A phenylalanine stands out from a helix of our target, the Nucleotidyltransferase domain protein from Campylobacter, with a methionine one turn away and charged residues close by. A 94-residue minibinder lays its third and fourth helices across this surface. Every complex described here is a computed model, and every outcome is predicted from such models rather than measured.

Target sequence: MPTKDEILNFLRELKPELESFGIYKVGLFGSYAKGRANIASDIDVAIESSKQTIARLGGGMRAFIYLDELRGRIANKFKISVDLCDTASMSDKKKLKLLEGAIYV

Starting binder: SKALLKELGKVLKEADVEDLPNFKKQLRAVIRKLGPNGKEIAKKWMRKNADEINEAWLKNFKKKYGYTKDGFEDYQHLIYSATNKVFYGLDDDD

Modelled complex:
Amino acid sequence: MPTKDEILNFLRELKPELESFGIYKVGLFGSYAKGRANIASDIDVAIESSKQTIARLGGGMRAFIYLDELRGRIANKFKISVDLCDTASMSDKKKLKLLEGAIYV
Amino acid sequence: SKALLKELGKVLKEADVEDLPNFKKQLRAVIRKLGPNGKEIAKKWMRKNADEINEAWLKNFKKKYGYTKDGFEDYQHLIYSATNKVFYGLDDDD
Repeated sequence: MPTKDEILNFLRELKPELESFGIYKVGLFGSYAKGRANIASDIDVAIESSKQTIARLGGGMRAFIYLDELRGRIANKFKISVDLCDTASMSDKKKLKLLEGAIYV
Repeated sequence: SKALLKELGKVLKEADVEDLPNFKKQLRAVIRKLGPNGKEIAKKWMRKNADEINEAWLKNFKKKYGYTKDGFEDYQHLIYSATNKVFYGLDDDD
């Protein structure tokens, strides 16, 4: 199992690329961020897209495909399932509940 | 199957931002029909056809609302967000 710090370091490596597409919030949440991960745990990653993300990636479907490919890159790095969550459309209440204990890079 | 992939394309292209719950329901149904690997099969098709889908969204947006750059970006962001919720299980409110 990767450590919390190993995951956070990889997210920091990705951050310049994500910022070039208007994604300025990138973080770890869930069991890995809380120190409760086990062998069955997914790596839970949060990003927050914007309409600049849509424009810079060449359309809404292209943005969806990019984020799916990004999920695959993280999963391949650690050989663990990744749940990549885009928080852009979440209510403040849902963000507070879901992202409790999140660590942003 | 080709028939299910044609149905997938129709659901995506005809996405209606004024009825996103129905769009999500239709998308989930097609993915379920594609079988246990339905999400991966759908994503593979969407990768190959992304420009065609975006082109359909532009055409539909222009017809219904008239084109503005900011309006089309918002429109696409709504459909993108709904699509994300279907594939990554973040929306179970149906």

That phenylalanine is the target's Phe64. Swaps are always in the binder, and each round is compared with the baseline, the best design up to that point.

Round 1. What does p.Tyr88Leu do at the end of the fourth helix?

Prediction: Modelled affinity stays about the same. The tyrosine lies against target Phe64 and Arg71 and hydrogen-bonds to target Asp68. Leucine gives these up and meets target Cys85 instead, which may partly compensate. The starting design remains the baseline.

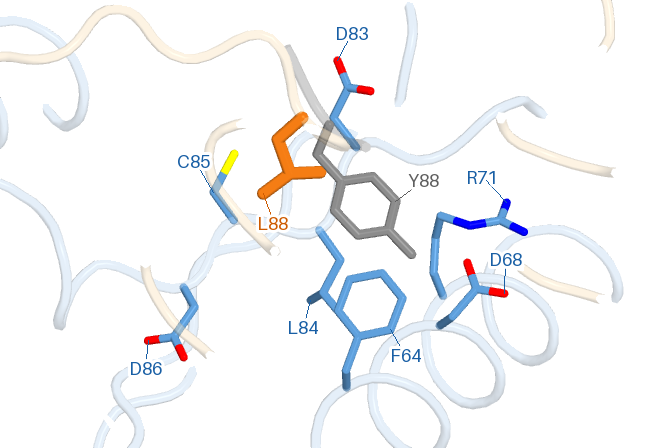
The p.Tyr88Leu swap, with the old side chain gray, the new one orange and target residues, including Phe64, Asp68, Arg71 and Cys85, blue. The close-ups each come from a single predicted structure, whose polar contacts are dashed; the text follows the consensus of the predictions, so the two can differ.

Round 2. Does p.Arg32Lys, in the second helix, matter?

Prediction: No real change in affinity is expected. Both side chains are positive and neither keeps in contact with the target, so the baseline stands.

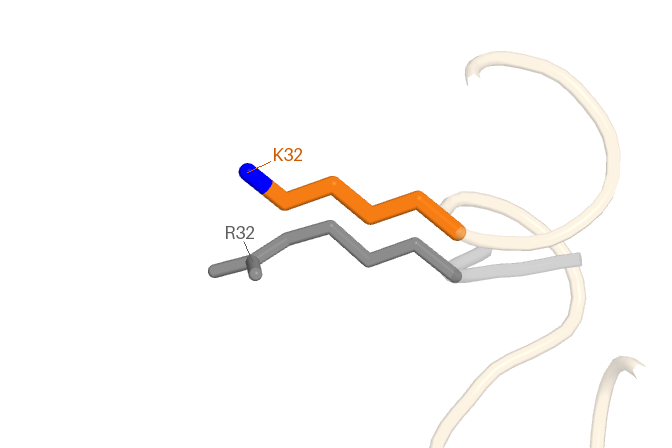
The p.Arg32Lys swap, with no target residue near enough to draw.

Round 3. What if p.Glu73Leu replaces an acid on the fourth helix with a hydrocarbon?

Prediction: Predicted affinity increases. Glutamate rests only against target Lys51, whereas leucine also reaches target Ile54 and Ala55, a nonpolar patch that probably prefers an uncharged partner. Binder Asp70 also gains a salt bridge to that lysine. Leu73 joins the baseline.

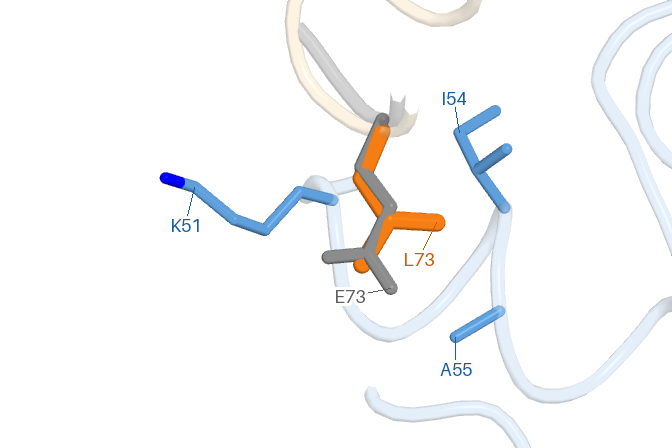
The p.Glu73Leu swap beside target Lys51, Ile54 and Ala55.

Round 4. How does a ring fare there, with p.Leu73Tyr?

Prediction: Computed affinity holds level. Tyrosine keeps target Ala55 but leaves target Lys51 and Ile54, while binder Gln76 picks up target Gly59. Leucine's exact fit seems dispensable, though it stays in the baseline.

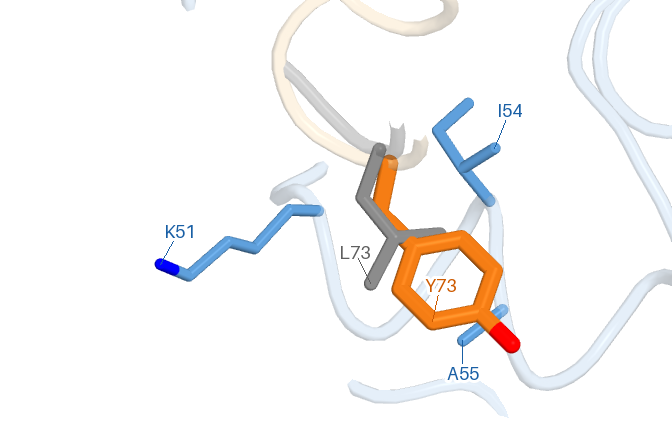
The p.Leu73Tyr swap with target Lys51, Ile54 and Ala55.

Round 5. And with a second ring in the tail, p.Leu73Tyr + p.Leu90Tyr?

Prediction: The pair is expected to leave affinity much as it is. Tyr73 touches target Lys51 and Ala55 but misses target Ile54. Tyr90 settles against target Lys94, which leucine only grazes. Neither swap is kept.

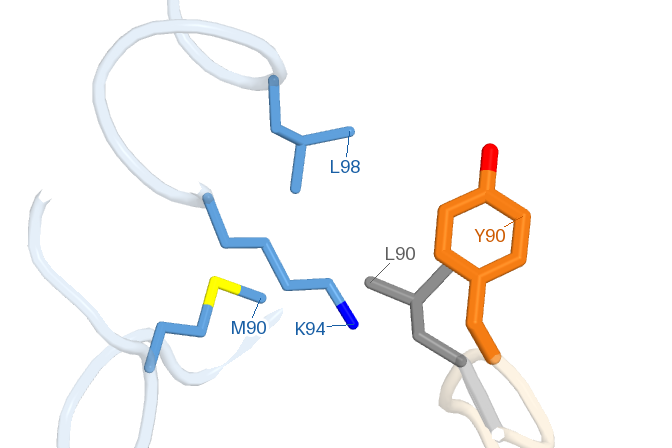
The p.Leu90Tyr swap near target Met90, Lys94 and Leu98.

Round 6. What follows from shortening a fourth-helix side chain by p.Lys85Ser?

Prediction: Predicted affinity hardly moves. In the baseline the lysine just brushes target Ser89, so serine, which makes no lasting contact, apparently has little to lose. Lysine stays.

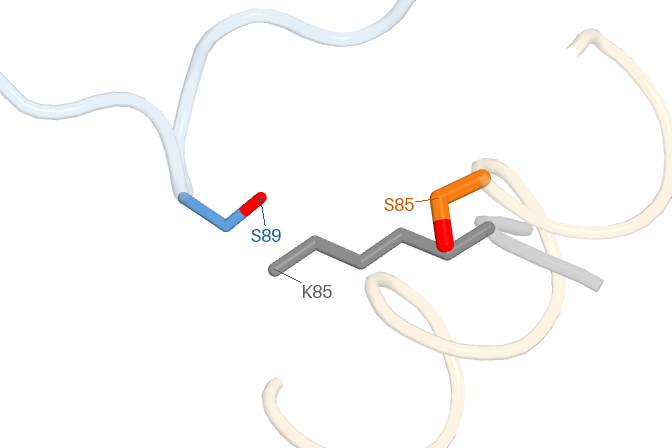
The p.Lys85Ser swap next to target Ser89.

Round 7. How is a hydroxyl received on the third helix, through p.Ile53Thr?

Prediction: Affinity is modelled as essentially unchanged. Both branched side chains lean on target Met61, and binder Leu12 now reaches it too, perhaps making up for threonine's smaller nonpolar surface. The baseline keeps isoleucine.

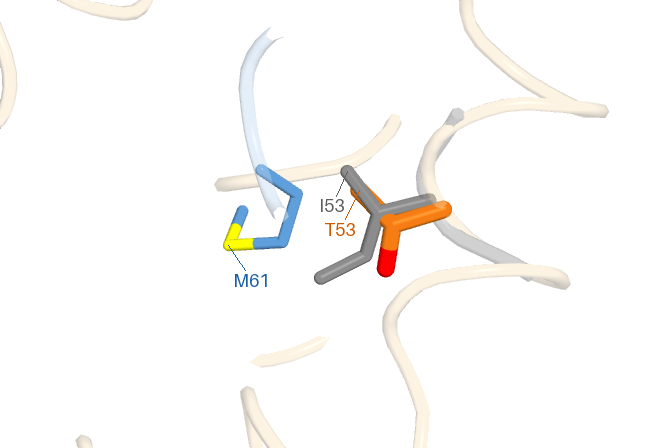
The p.Ile53Thr swap against target Met61.

Round 8. Does lengthening the binder's terminal residue, p.Asp94Glu, register?

Prediction: Expected affinity is about equal to the baseline's. Aspartate only skims target Ser91 and Lys94, and glutamate finds no regular partner. The swap is set aside.

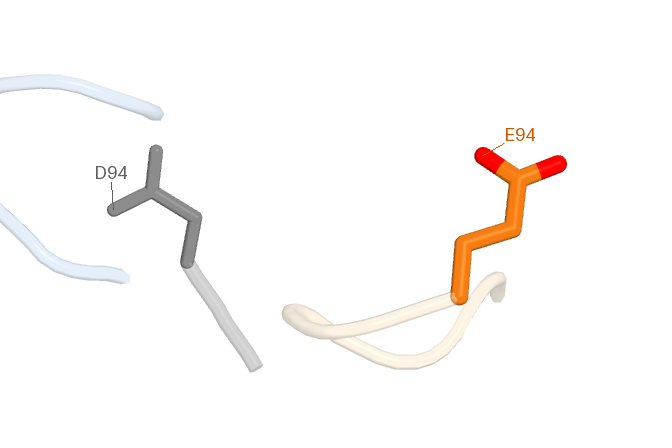
The p.Asp94Glu swap, with the old binder laid onto the new pose and no target residue close enough to draw.

Round 9. What does a larger ring bring to the fourth helix, in p.Phe87Trp?

Prediction: There is no appreciable shift in predicted affinity. Either ring sits against target Phe64, and tryptophan's extra area finds no new partner, while binder Lys43 loses touch with that phenylalanine. Phe87 is retained.

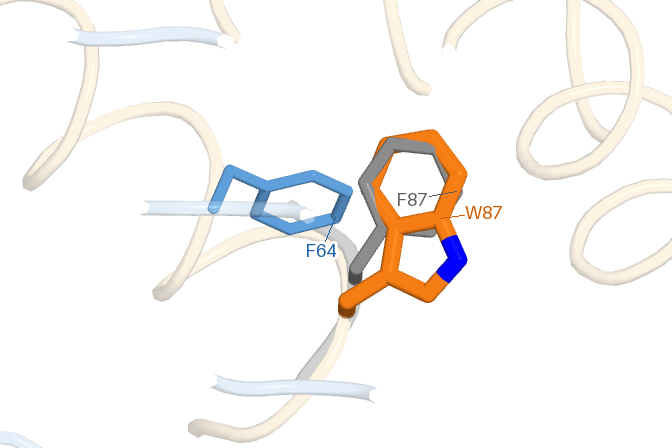
The p.Phe87Trp swap against target Phe64.

Round 10. Does the kind of positive group matter on the third helix, as in p.Lys43Arg?

Prediction: Modelled affinity is about the same for both. Each lies along target Phe64, forms a salt bridge with target Asp68 and sits near the like charge of target Arg71. Binder Asn84 and Tyr88 gain contacts around target Leu84, without evident benefit. The baseline is unaltered.

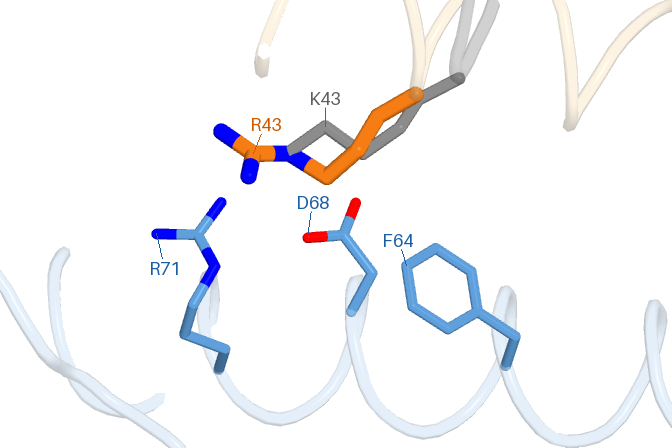
The p.Lys43Arg swap among target Phe64, Asp68 and Arg71.

Round 11. What happens when p.Gln76Glu turns a fourth-helix amide into an acid?

Prediction: Affinity is expected to stay level. Glutamate has the same reach as glutamine and preserves both the contact with target Ile54 and the hydrogen bond to the backbone of target Gly60. It also nestles against that glycine and target Gly59. Glutamine remains.

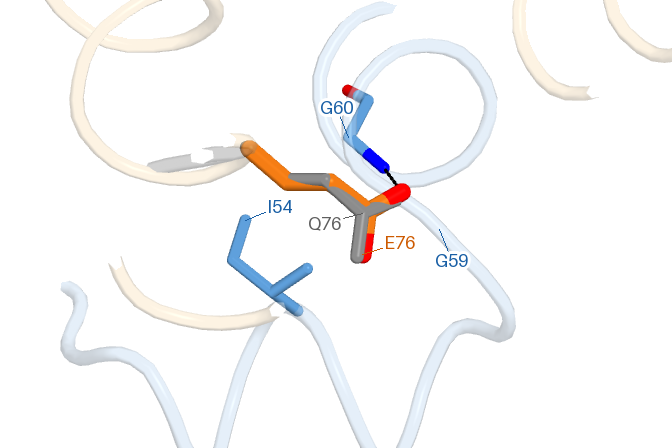
The p.Gln76Glu swap with target Ile54, Gly59 and Gly60.

Round 12. How does p.Leu73Ile + p.Asp92Tyr compare?

Prediction: Computed affinity roughly matches the baseline's. Isoleucine holds target Lys51 and Ile54 but not target Ala55, and binder Asp70 loses its salt bridge. In the tail, Tyr92 lies on target Cys85, Met90 and Leu98, where aspartate merely brushes target Lys94. Gains and losses may cancel, and neither swap goes forward.

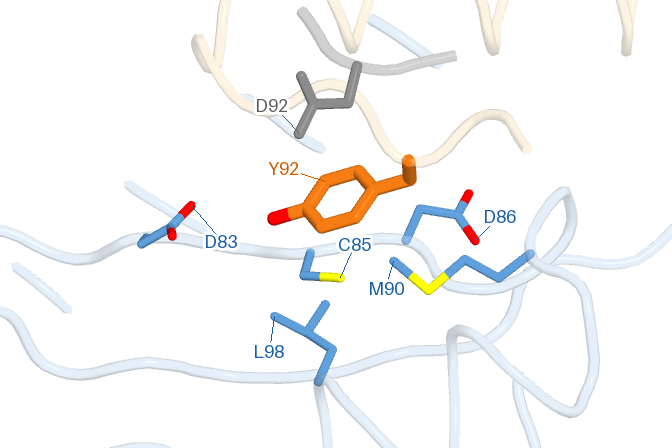
The p.Asp92Tyr swap near target Cys85, Met90 and Leu98, with the old binder laid onto the new pose.

Round 13. What comes of removing a ring from the middle of the interface, by p.Tyr80Gln?

Prediction: Predicted affinity is largely unaffected. Glutamine loses target Leu67 but still fits against target Ile54, Gly60, Ala63 and Phe64. It keeps the hydrogen bond to target Asp86 and adds one to target Ser49, while binder His77, Ser81 and Asn84 bond to the target's backbone. These polar links plausibly offset the missing ring. Tyrosine stays.

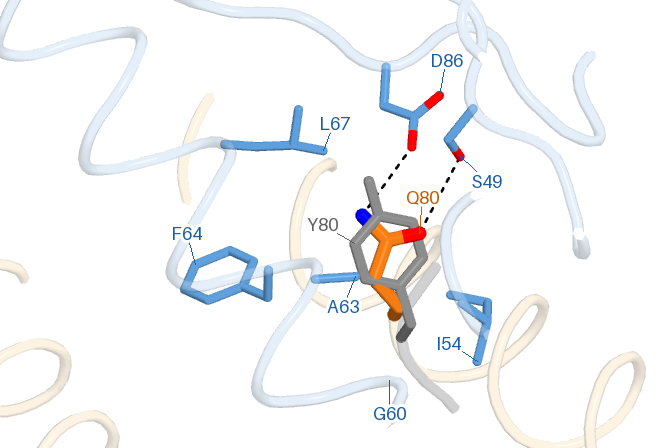
The p.Tyr80Gln swap amid target Ser49, Ile54, Phe64, Leu67 and Asp86.

Round 14. Where does p.Arg47Ile + p.Leu73Trp, a swap on each contacting helix, take us?

Prediction: Predicted affinity decreases. Ile47 keeps arginine's contact with target Ile65 but cannot form its salt bridges to target Asp68 and Glu69. Trp73 covers target Ile54 and Ala55 while letting go of target Lys51. The lost charge pairing, the bulky ring or both could be responsible, since neither swap is tried alone. Both are dropped.

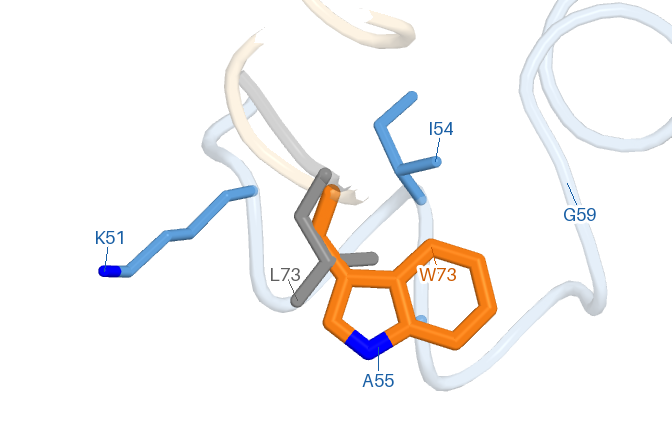
The p.Leu73Trp swap beside target Lys51, Ile54, Ala55 and Gly59.

Round 15. What if p.Asp70Gln removes a charge early in the fourth helix?

Prediction: Little difference in affinity is expected. The salt bridge to target Lys51 becomes a hydrogen bond, and binder Asp74 draws against the same lysine, which probably leaves it adequately partnered. The baseline carries on with aspartate.

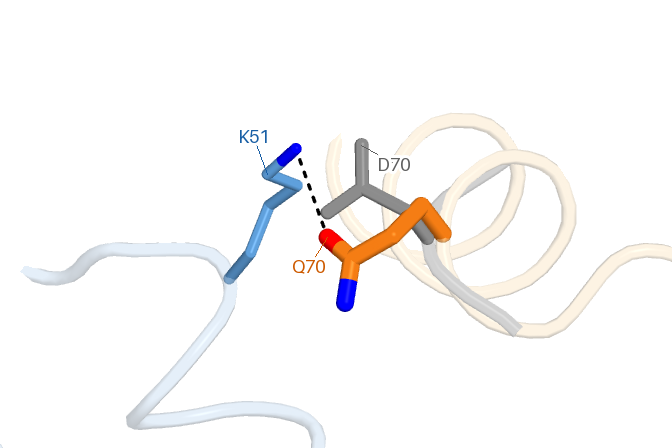
The p.Asp70Gln swap facing target Lys51.

Round 16. What should we expect from p.Gln76Thr + p.Asp94Gln?

Prediction: This pair is expected to reduce affinity sharply. Threonine still touches target Ile54 but loses the hydrogen bond to the backbone of target Gly60. Gln94 gives up only glancing contacts with target Ser91 and Lys94. The swaps are not separated, but the likelier cause is that threonine is too short to reach the backbone, since glutamate keeps that bond and is tolerated. Neither is adopted.

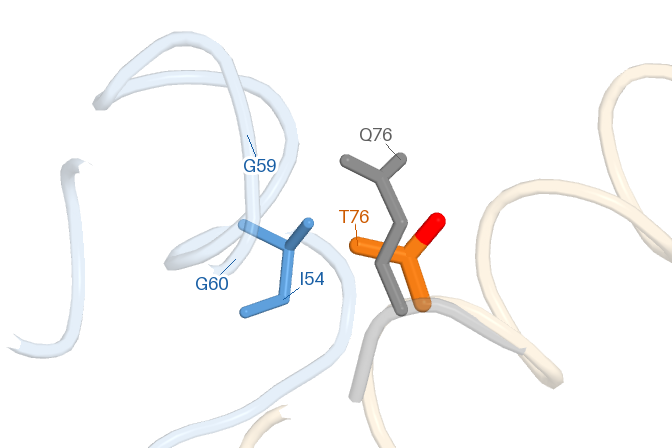
The p.Gln76Thr swap with target Ile54, Gly59 and Gly60.

Round 17. How does the fourth helix take a much bigger side chain, with p.Asn84Trp?

Prediction: The swap is expected to enhance affinity. Asparagine meets only target Phe64. Tryptophan spreads across target Phe64, Leu67, Asp68, Leu84 and Asp86 and hydrogen-bonds to the backbone of target Leu84, while binder Tyr88 closes on target Asp68. The indole ring appears to suit this spot by combining a broad nonpolar face with a hydrogen-bond donor. Trp84 enters the baseline.

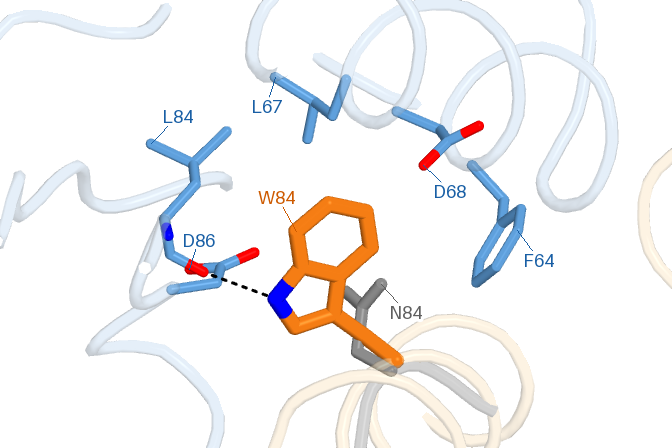
The p.Asn84Trp swap among target Phe64, Leu67, Asp68, Leu84 and Asp86.

Round 18. What about p.Ser81Leu + p.Leu90Pro, in the fourth helix and the tail?

Prediction: With this pair, predicted affinity increases. Serine scarcely reaches target Ser89, whereas Leu81 rests on target Asp86, Ala88 and Ser89. Pro90 gives up leucine's faint touch on target Lys94, and binder Asp92 loses its salt bridge to that lysine. The added packing at position 81 is the more plausible cause, although an effect of proline on the tail cannot be excluded. Both swaps pass into the baseline.

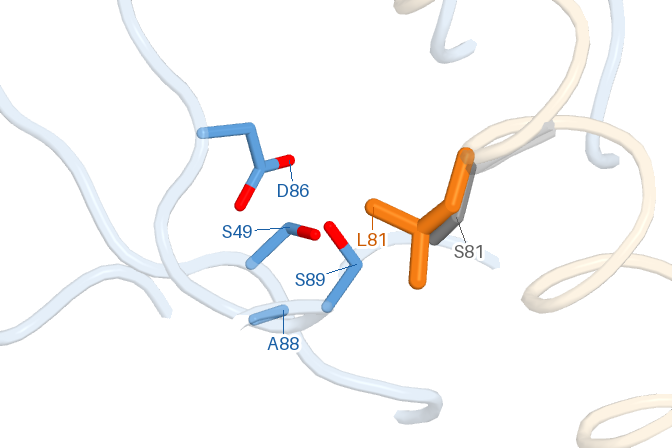
The p.Ser81Leu swap near target Ser49, Asp86, Ala88 and Ser89.

Round 19. What happens when p.Arg47Leu + p.Asp51Gln takes opposite charges off the third helix?

Prediction: Modelled affinity remains about where it is. Leu47 keeps target Ile65 but loses the salt bridge to target Asp68, and Gln51 only brushes target Arg62, aspartate's salt-bridge partner. Binder Asn54 also loses its bond to the backbone of target Met61. The contacts do not explain why these losses cost so little, but the result cautions against blaming round 14 on the missing arginine alone. The baseline stands.

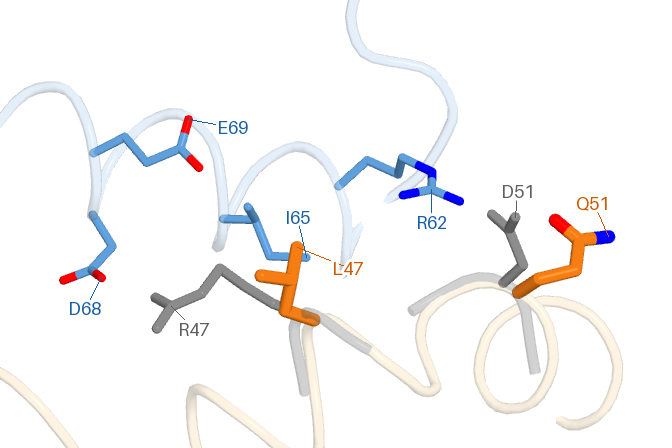
The p.Arg47Leu + p.Asp51Gln swaps with target Arg62, Ile65, Asp68 and Glu69.

The best design overall is the baseline from round 18, carrying p.Glu73Leu + p.Ser81Leu + p.Asn84Trp + p.Leu90Pro. Its predicted affinity is far above that of the starting binder, and its interface is modelled with confidence.

Final binder: SKALLKELGKVLKEADVEDLPNFKKQLRAVIRKLGPNGKEIAKKWMRKNADEINEAWLKNFKKKYGYTKDGFLDYQHLIYLATWKVFYGPDDDD

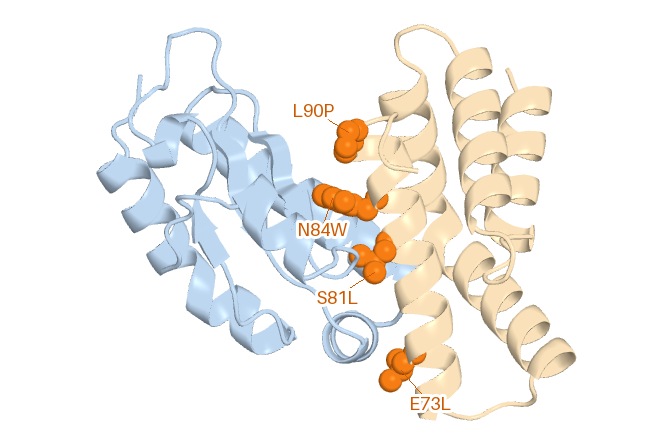
The whole final complex, with the target pale blue, the binder pale orange and the side chains that differ from the start as orange spheres.

So what does this target want from a binder? The predictions favor a largely nonpolar cover over target Met61 and Phe64, supplied by binder Met46, Ala50, Ile53 and Trp57 on the third helix and Tyr80, Thr83 and Phe87 on the fourth. They favor extending that cover along the fourth helix. Position 73 does well with leucine against target Ile54 and Ala55, with tyrosine or isoleucine as apparent alternatives. Position 84 suits a tryptophan that spans from target Phe64 to the backbone of target Leu84. Position 81 seems to suit leucine, though it is seen only together with Pro90.

Among the polar positions, the models favor glutamine or glutamate at binder position 76, long enough to bond to the backbone of target Gly60. Position 80 accepts tyrosine or glutamine, both of which bond to target Asp86. The salt bridges made by binder positions 47, 51 and 70 look replaceable, and extra tail contacts bring no clear predicted gain. The choices to avoid are glutamate at 73, the pairing of Ile47 with Trp73 and, most probably, a short side chain at 76 that cannot reach the target's backbone.